# Mutations in a minibinder against a Streptomycetaceae S1 motif domain-containing protein

The target was an S1 motif domain-containing protein from Streptomycetaceae.

Target sequence: MGGLPEHPELWAFLEALARGEALSGTVAAIERFGVFVALDHGPAHPLFPGVGFITYPELAWQRFVKASGVVQVGQRVTCEFLQFDTGNLEARLSLRAMQPDPFQEFADRAAVGRNCAAR

Starting minibinder sequence: MLKLTLLKKDGDTFVFYVERNGNEFYIRATRKVEVDDDGTEYYYNIELYPADELDDALNGENPDDEFEIEPDAEDASDPVGFIRSLVQ

Structure prediction before any mutation:
């Protein structure tokens, strides 16, 4: 009967996070399935090297060859909180959301018009 | 505010008309598949065209910008949903 969380302090911390808020931390590990982030605040994760987790699509707008070309273990990052992943007791994060939006950058250039892309 | 209209579907290539934050442009997205030792990888080649270049967008000629984006697994099977979530 799985009605009560085994890690109530972590659960309460994650539940209190607001979608879209910025969270800062340190890249704790880079794995093939994603990147763990040790958040500056909140409890440690009982199993993973960080409470925060970034999937590879959320590391950058553009496709990359390897995650170690985008972030490094020990690197300080600020990410947007996407959601509480209750299955893994994780804060799902986006580093991409903190980066310039390429569709808006293009739209801004196109609104200037006629090959004046730099203006 | 986003309005996304699918204009053309040709195999794994999709052309969209976009109205976003008062701007108009076209997206030509092509889903690509790469298979390696770790399994199957999907990604999208994204080409951007200004609002006065509809024919270029439909034909895939002279894009004004181009980049590749990697989707998650759910989005690899739903190109329209992926593009909507990407530009939202």
């Amino acid at each position: 009967m799985g009605g009560l969380p085994e890690h109530p302090e972590l659960w309460a911390f994650l539940e209190a996070l607001a979608r879209g808020e910025a969270l800062s931390g340190t890249v704790a590990a880079i794995e093939r399935f994603g990147v763990f982030v040790a958040l500056d605040h909140g409890p440690a994760h009982p199993l993973f090297p960080g409470v925060g987790f970034i999937t590879y699509p959320e590391l950058a707008w553009q496709r990359f060859v390897k995650a170690s070309g985008v972030v490094q273990v020990g690197q300080r990052v600020t990410c947007e909180f996407l959601q509480f992943d209750t299955g893994n007791l994780e804060a799902r994060l986006s580093l991409r959301a903190m980066q310039p939006d390429p569709f808006q950058e293009f739209a801004d250039r196109a609104a200037v018009g006629r090959n004046c892309a730099a203006r | 505010m986003l309005k996304l209209t699918l204009l053309k579907k040709d195999g794994d290539t999709f052309v969209f008309y976009v109205e976003r934050n008062g701007n108009e442009f076209y997206i030509r997205a092509t889903r690509k598949v790469e298979v390696d030792d770790d399994g199957t990888e999907y990604y999208y080649n994204i080409e951007l065209y200004p609002a006065d270049e509809l024919d270029d967008a439909l034909n895939g000629e002279n894009p004004d910008d181009e980049f590749e984006i990697e989707p998650d697994a759910e989005d690899a099977s739903d190109p329209v949903g992926f593009i909507r979530s990407l530009v939202q």

All structures and binding effects described here were predicted by computation, and none was measured experimentally.

## Glu41Tyr

Glu41Tyr, in the binder's fourth strand, left predicted binding about the same. Glutamate had formed a salt bridge with target Arg63, whereas tyrosine made no lasting contact. The bridge appeared dispensable, perhaps because binder Glu34 and Glu68 also paired with that arginine. The starting design remained the current lead.

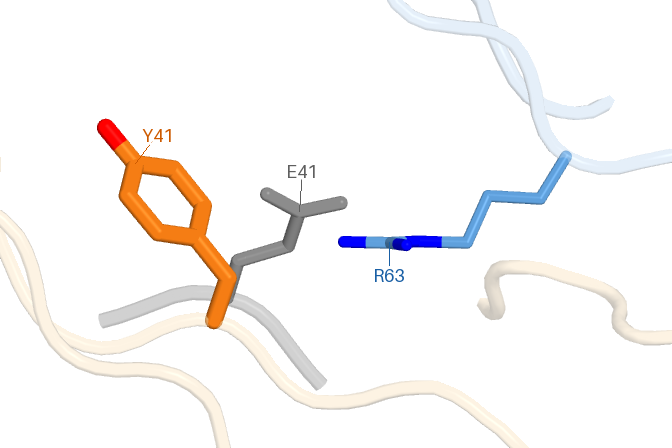
Glu41Tyr beside target Arg63, with the old side chain in gray, the new one in orange and the target in blue. Here and below, any dashes link polar atoms that lie close in one sampled model; the description keeps to bonds found in a majority of the models.

## Ile27Phe

The calculation disfavored Ile27Phe, in the third strand. Isoleucine had rested against target Phe103, and the variant could not be placed reliably on the target. The larger, rigid ring may have crowded this hydrophobic contact.

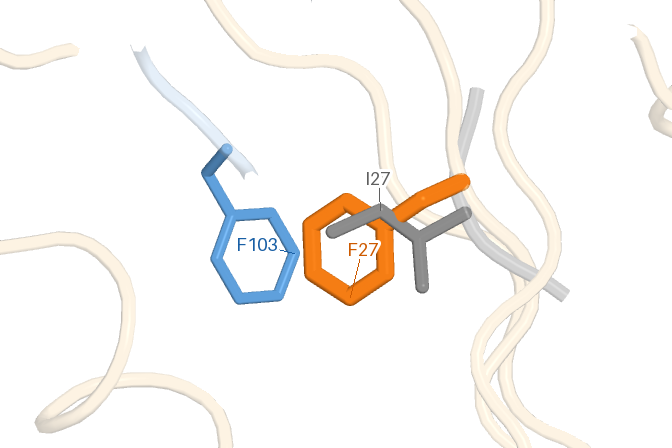
Ile27Phe with target Phe103.

## Asn21Tyr

The loop mutation Asn21Tyr had a neutral predicted effect and was not kept. Asparagine had hydrogen-bonded to target Gln104, which tyrosine only grazed, suggesting that the bond contributed little.

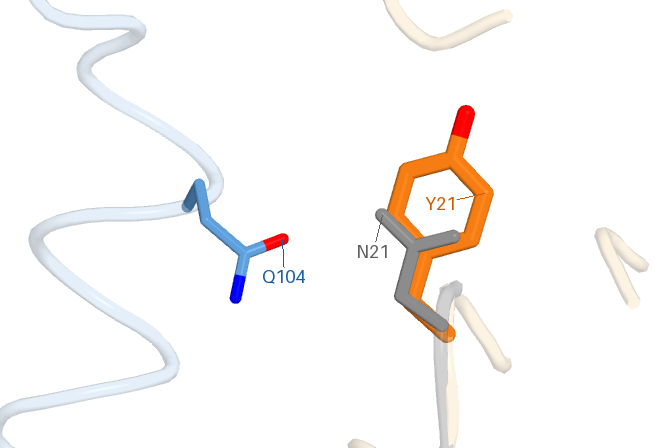
Asn21Tyr with target Gln104.

## Phe67Arg

Predicted binding was much weaker with Phe67Arg, in the fifth strand. Phenylalanine had packed against target Gln62, Pro102 and Phe103, and no dependable binding mode emerged with arginine. A charged group was probably a poor substitute for a ring on this largely nonpolar surface.

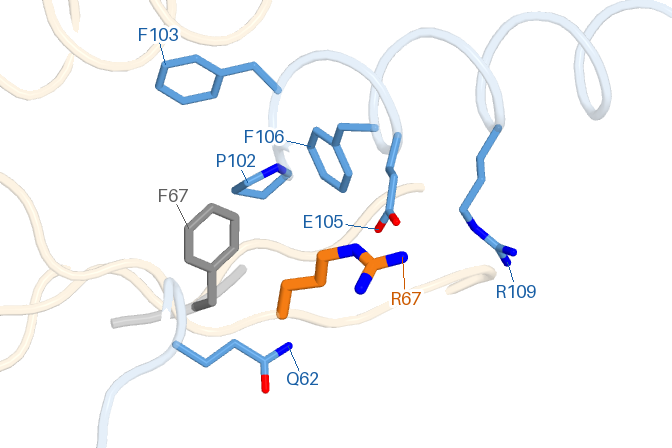
Phe67Arg among target Gln62, Pro102, Phe103, Glu105, Phe106 and Arg109.

## Arg20Lys

Arg20Lys, in the second strand, made little difference to predicted binding and was set aside. Arginine's salt bridge to target Asp101 gave way to marginal contacts with Asp101 and Gln104. Binder Ile69 gained contact with target Phe103, possibly offsetting the loss.

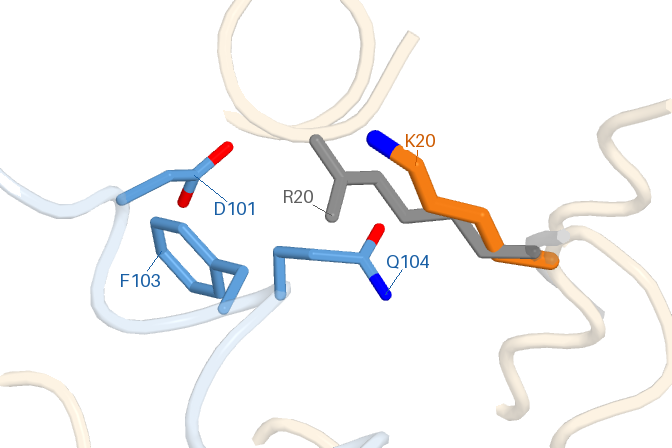
Arg20Lys with target Asp101, Phe103 and Gln104.

## Glu66Ala

The calculation neither favored nor disfavored Glu66Ala, in the fifth strand. Neither side chain engaged the target consistently, and binder Phe67 lost contact with target Gln62 at no evident cost. The current lead was unchanged.

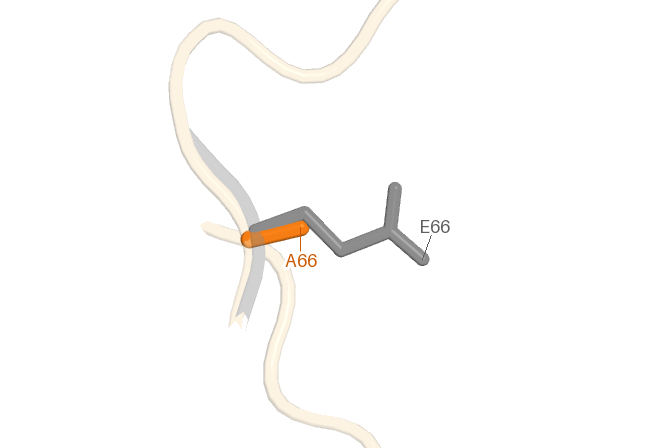
Glu66Ala, with no target residue near enough to show.

## Asn45Arg and Glu70Gly

Together, Asn45Arg in the fourth strand and Glu70Gly in a loop gave stronger predicted binding, and this variant became the current lead. Position 45 had no persistent target contact before or after. Glu70 had only brushed target Pro57 and Arg63, whereas Gly70 formed a backbone-to-backbone hydrogen bond with target Phe64. Binder Ile69 also reached target Phe103, while binder Phe67 left target Gln62.

Glycine's flexibility may have extended the backbone pairing already present between binder Glu68 and target Arg63. Neither mutation was tested alone, however, so the gain could not be assigned to either.

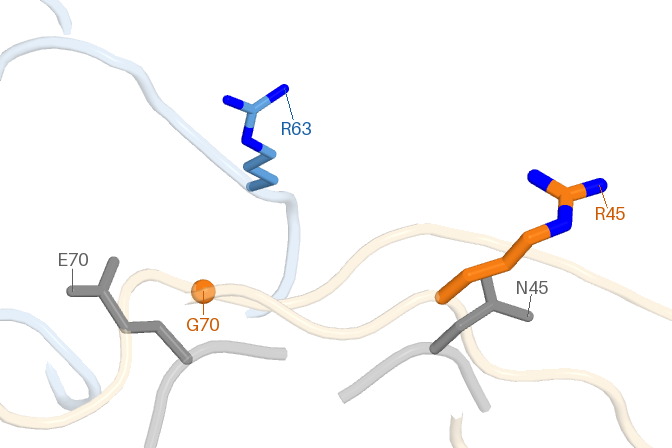
Glu70Gly and Asn45Arg, shown with target Arg63.

## Phe25Lys

Phe25Lys, in the third strand, had a strongly negative predicted effect. The ring had covered Phe103, Phe106 and Ala107 on a target helix, and the lysine variant had no well-defined placement. This hydrophobic face probably offered nothing to compensate a buried charge.

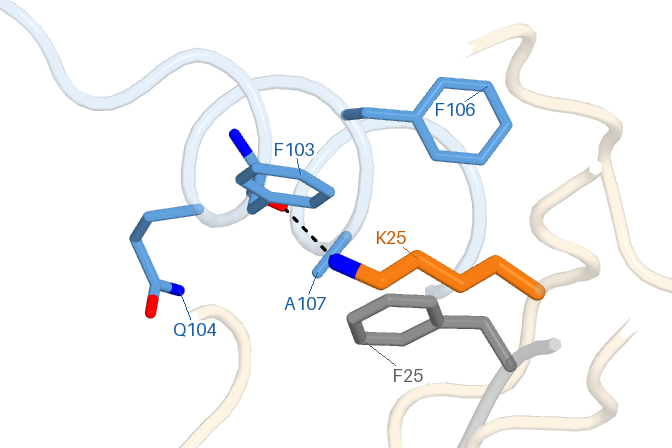
Phe25Lys with target Phe103, Gln104, Phe106 and Ala107.

## Tyr49Lys and Gly70Asp

Combining Tyr49Lys with Gly70Asp weakened predicted binding. Position 49, in the fourth strand, scarcely reached target Phe106 with either side chain. Asp70 packed against target Arg63 and formed a salt bridge with it, but the backbone bond to target Phe64 disappeared. Binder Glu68 also lost its bridge to Arg63, and binder Ile69 lost contact with target Phe103. Trading a backbone bond for a competing charge pair may have been costly, although Tyr49Lys could also have contributed.

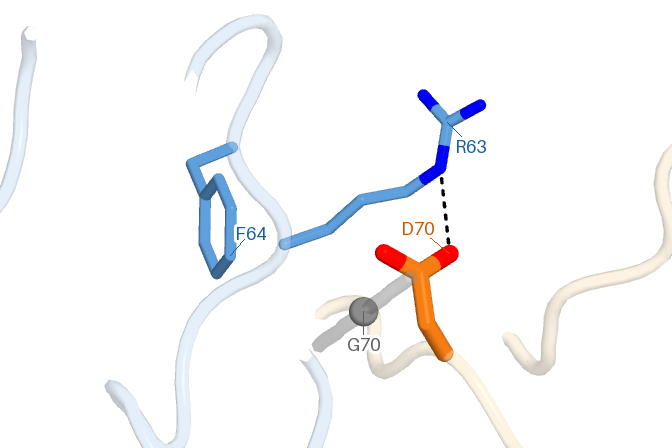
Gly70Asp with target Arg63 and Phe64.

## Glu68Leu

With Glu68Leu, in the fifth strand, predicted binding was essentially unchanged, and glutamate was retained. Leucine gave up the salt bridge to target Arg63 but preserved the packing and backbone hydrogen bond with it. The charge at this position therefore seemed unnecessary.

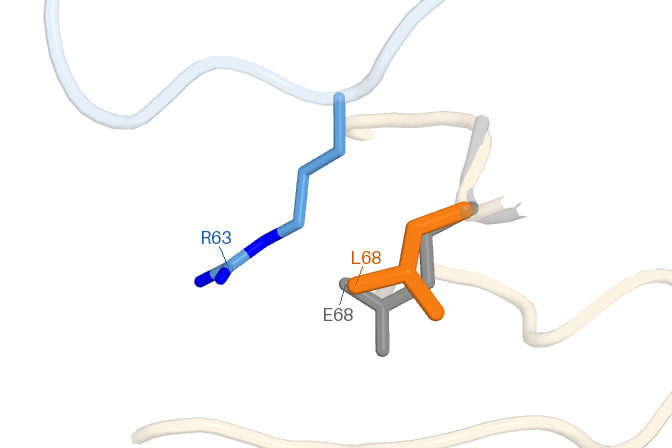
Glu68Leu with target Arg63.

## Asp72Met

The loop mutation Asp72Met was favored by the calculation and entered the current lead. Aspartate had made only glancing contact with target Pro57, whereas methionine packed against it. A long nonpolar side chain plausibly suited the proline ring better than a carboxylate. Elsewhere, binder Phe67 gained contact with target Trp61, and binder Ile69 lost contact with target Phe103.

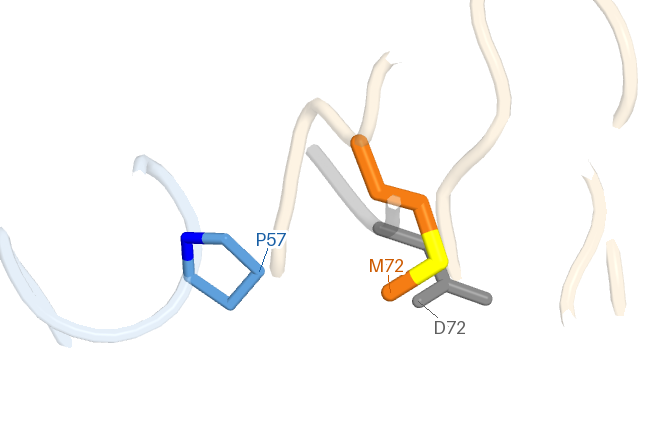
Asp72Met with target Pro57.

## Asn23Ser and Leu48Trp

The predicted effect of Asn23Ser with Leu48Trp, in the third and fourth strands, was strongly negative. Both positions kept their target partners: Ala107 for Ser23, and Phe103 and Phe106 for Trp48. However, binder Phe25 lost contact with Phe103, and binder Ile69 shifted from target Trp61 to Phe103. The bulky tryptophan may have disturbed neighboring packing, but its effect was not separated from that of serine.

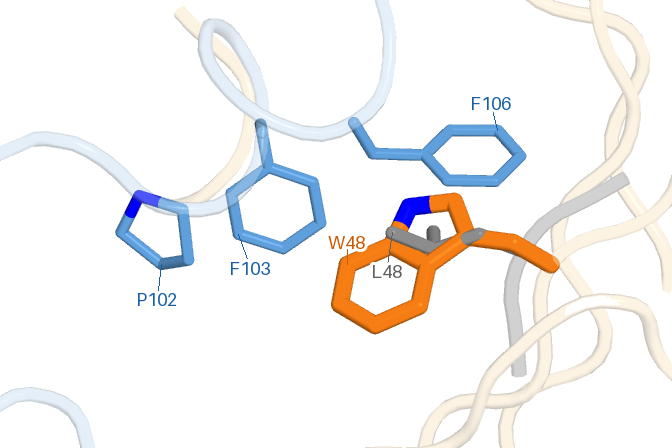
Leu48Trp with target Pro102, Phe103 and Phe106.

## Phe25Arg and Glu41Leu

The variant carrying Phe25Arg and Glu41Leu was heavily disfavored by the calculation. It removed the ring covering target Phe103, Phe106 and Ala107, along with an acidic partner of target Arg63, and yielded no reliable complex. Since Glu41Tyr had been neutral and Phe25Lys very damaging, the charge at position 25 was the likelier cause, though this was not isolated.

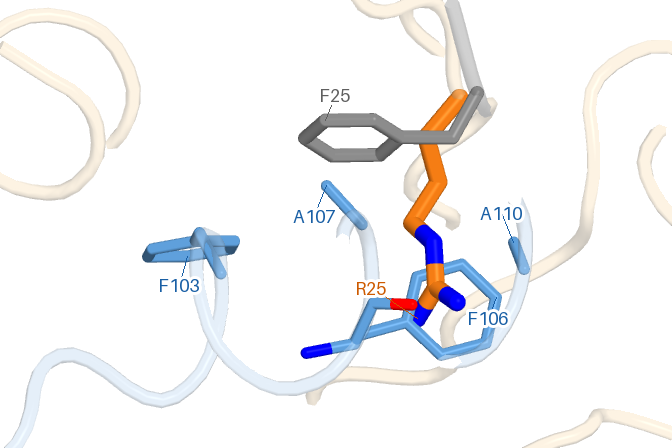
Phe25Arg, overlaid on the earlier design's pose, with target Phe103, Phe106, Ala107 and Ala110.

## Asn23Lys

Asn23Lys made predicted binding much weaker. Lysine kept the contact with target Ala107 and added a salt bridge to target Asp108, so the contacts did not explain the decline.

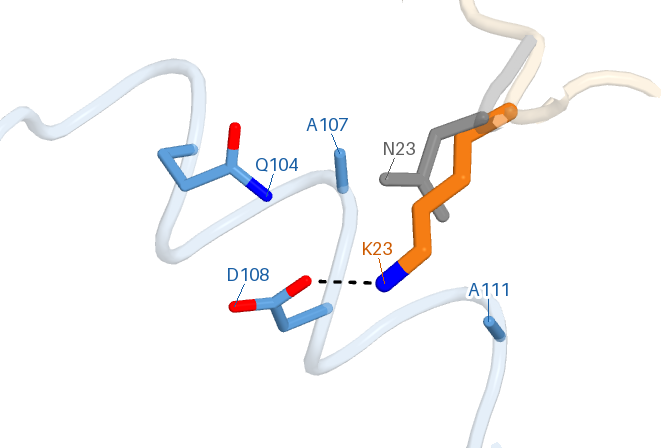
Asn23Lys with target Gln104, Ala107, Asp108 and Ala111.

## Arg20Lys in the Met72 background

Applied to the current lead, Arg20Lys had a negative predicted effect. Here arginine had both bridged to target Asp101 and hydrogen-bonded to target Gln104, while lysine merely lay against Gln104. Binder Phe67 and Ile69 lost contact with target Trp61, and target Phe103 lost binder Phe25 while gaining Ile69. Arginine's branched end can serve several polar partners at once, which may have mattered more here than in the starting design.

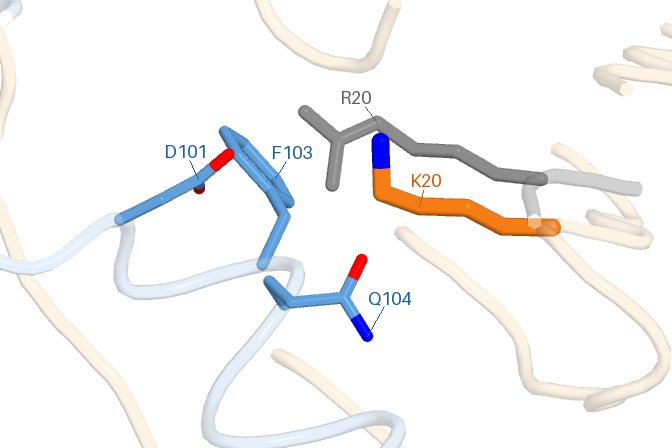
Arg20Lys near target Asp101, Phe103 and Gln104.

## Glu66Ser

Predicted binding was stronger with Glu66Ser, which was carried forward. The contacts offered no explanation: position 66 still made no consistent target contact, and binder Arg20 lost its hydrogen bond to target Gln104. Because alanine had been neutral here in the starting design, removing the charge did not seem sufficient, and the gain may have depended on serine itself or on the intervening mutations.

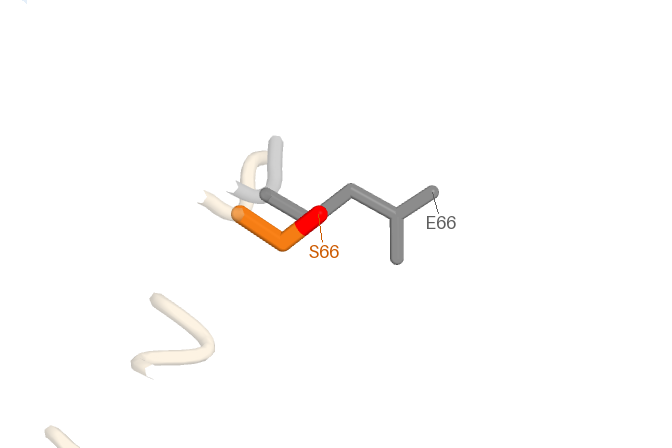
Glu66Ser, with no target residue close enough to appear.

## Arg20Lys in the Ser66 background

With Ser66 in place, the calculation disfavored Arg20Lys. This time lysine kept the salt bridge to target Asp101 and packed against target Gln104. Binder Pro50 lost contact with target Phe106, while binder Phe25 gained contact with target Ala107. The bridge alone could not account for the lysine results, since it had been lost in the neutral variant and survived in this one.

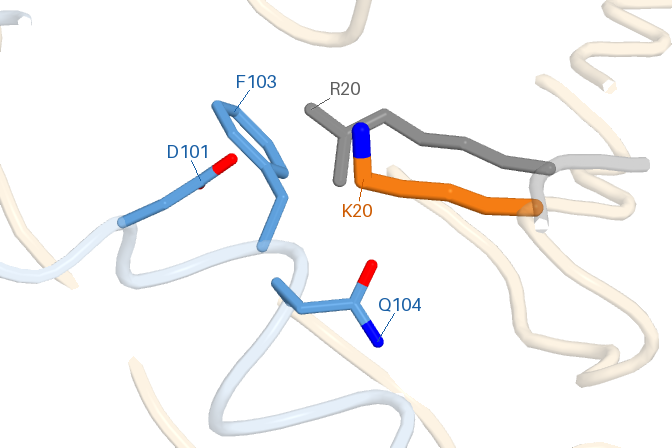
Arg20Lys alongside target Asp101, Phe103 and Gln104.

## Tyr43Asp

Tyr43Asp, in the fourth strand, greatly weakened predicted binding. Tyrosine had lain against target Arg63, and aspartate kept contact while adding a salt bridge. Binder Asp38 also gained a bridge to target Arg32, and binder Phe25 reached target Ala107. However, binder Glu68 lost its bridge to Arg63, and binder Phe67 and Ile69 lost target Trp61 and Arg96, respectively. An aromatic ring may have supported this arginine better than yet another acid.

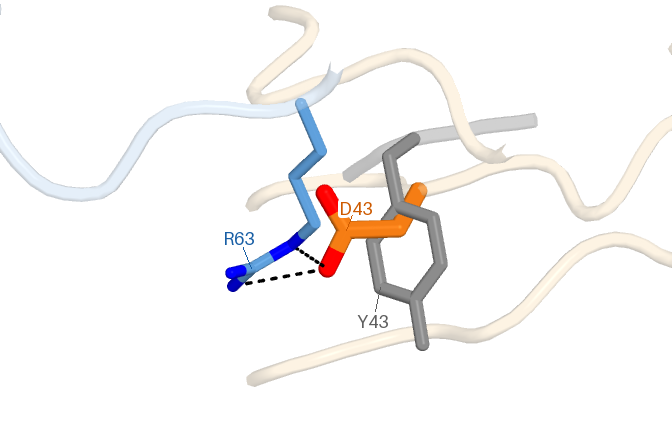
Tyr43Asp with target Arg63.

## Asp38Gly

The loop mutation Asp38Gly had no appreciable predicted effect and was not adopted. Although Asp38 had paired with target Arg32 in the starting design, it had no stable contact in the current lead, and glycine made none either.

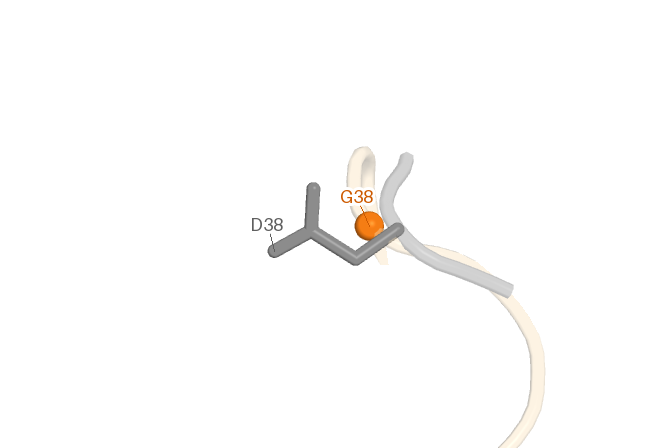
Asp38Gly, with no target residue within drawing range.

## The final design and the target's preferences

The best design carried Asn45Arg, Glu66Ser, Glu70Gly and Asp72Met. Its predicted binding was much stronger than that of the starting design, and its interface was modelled with confidence.

Final sequence: MLKLTLLKKDGDTFVFYVERNGNEFYIRATRKVEVDDDGTEYYYRIELYPADELDDALNGENPDDSFEIGPMAEDASDPVGFIRSLVQ

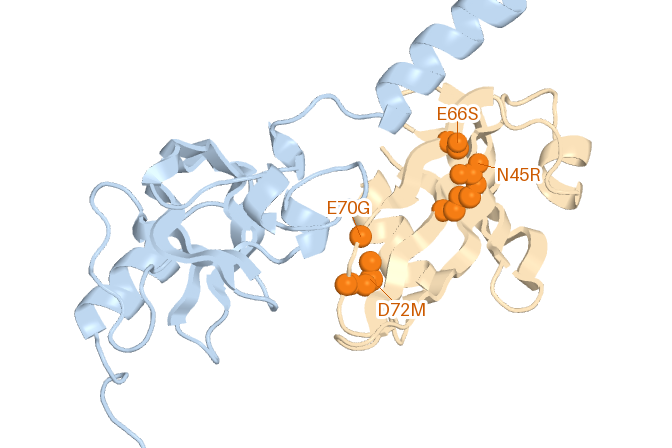
The final complex, with the target in pale blue, the binder in pale orange and side chains that differ from the start as orange spheres.

The predictions favored a closely fitted hydrophobic surface over target Phe103 and Phe106. Binder Phe25, Ile27, Leu48 and Phe67 supplied it, together with the untested Ile46, Pro50, Leu86 and Val87. Positive charges at positions 25 and 67 were strongly disfavored. Added bulk also fared poorly at position 27 and, within a double mutation, at position 48. At the rim, the calculation preferred binder Asn23 beside target Ala107 and, in the later designs, binder Arg20 opposite target Asp101.

Along the target loop containing Arg63 and Phe64, the favored design paired backbones through binder Glu68 and Gly70 and held the aromatic Tyr43 against Arg63. Nearby, nonpolar binder Met72 was preferred against target Pro57, while binder Ser66 helped without a direct contact. Salt bridges were a poor guide: those from binder positions 41 and 68 were individually dispensable, and variants that added one at position 23, 43 or 70 all had weaker predicted binding. Overall, the predictions favored keeping aromatic packing and backbone hydrogen bonds over exchanging them for extra charge pairs.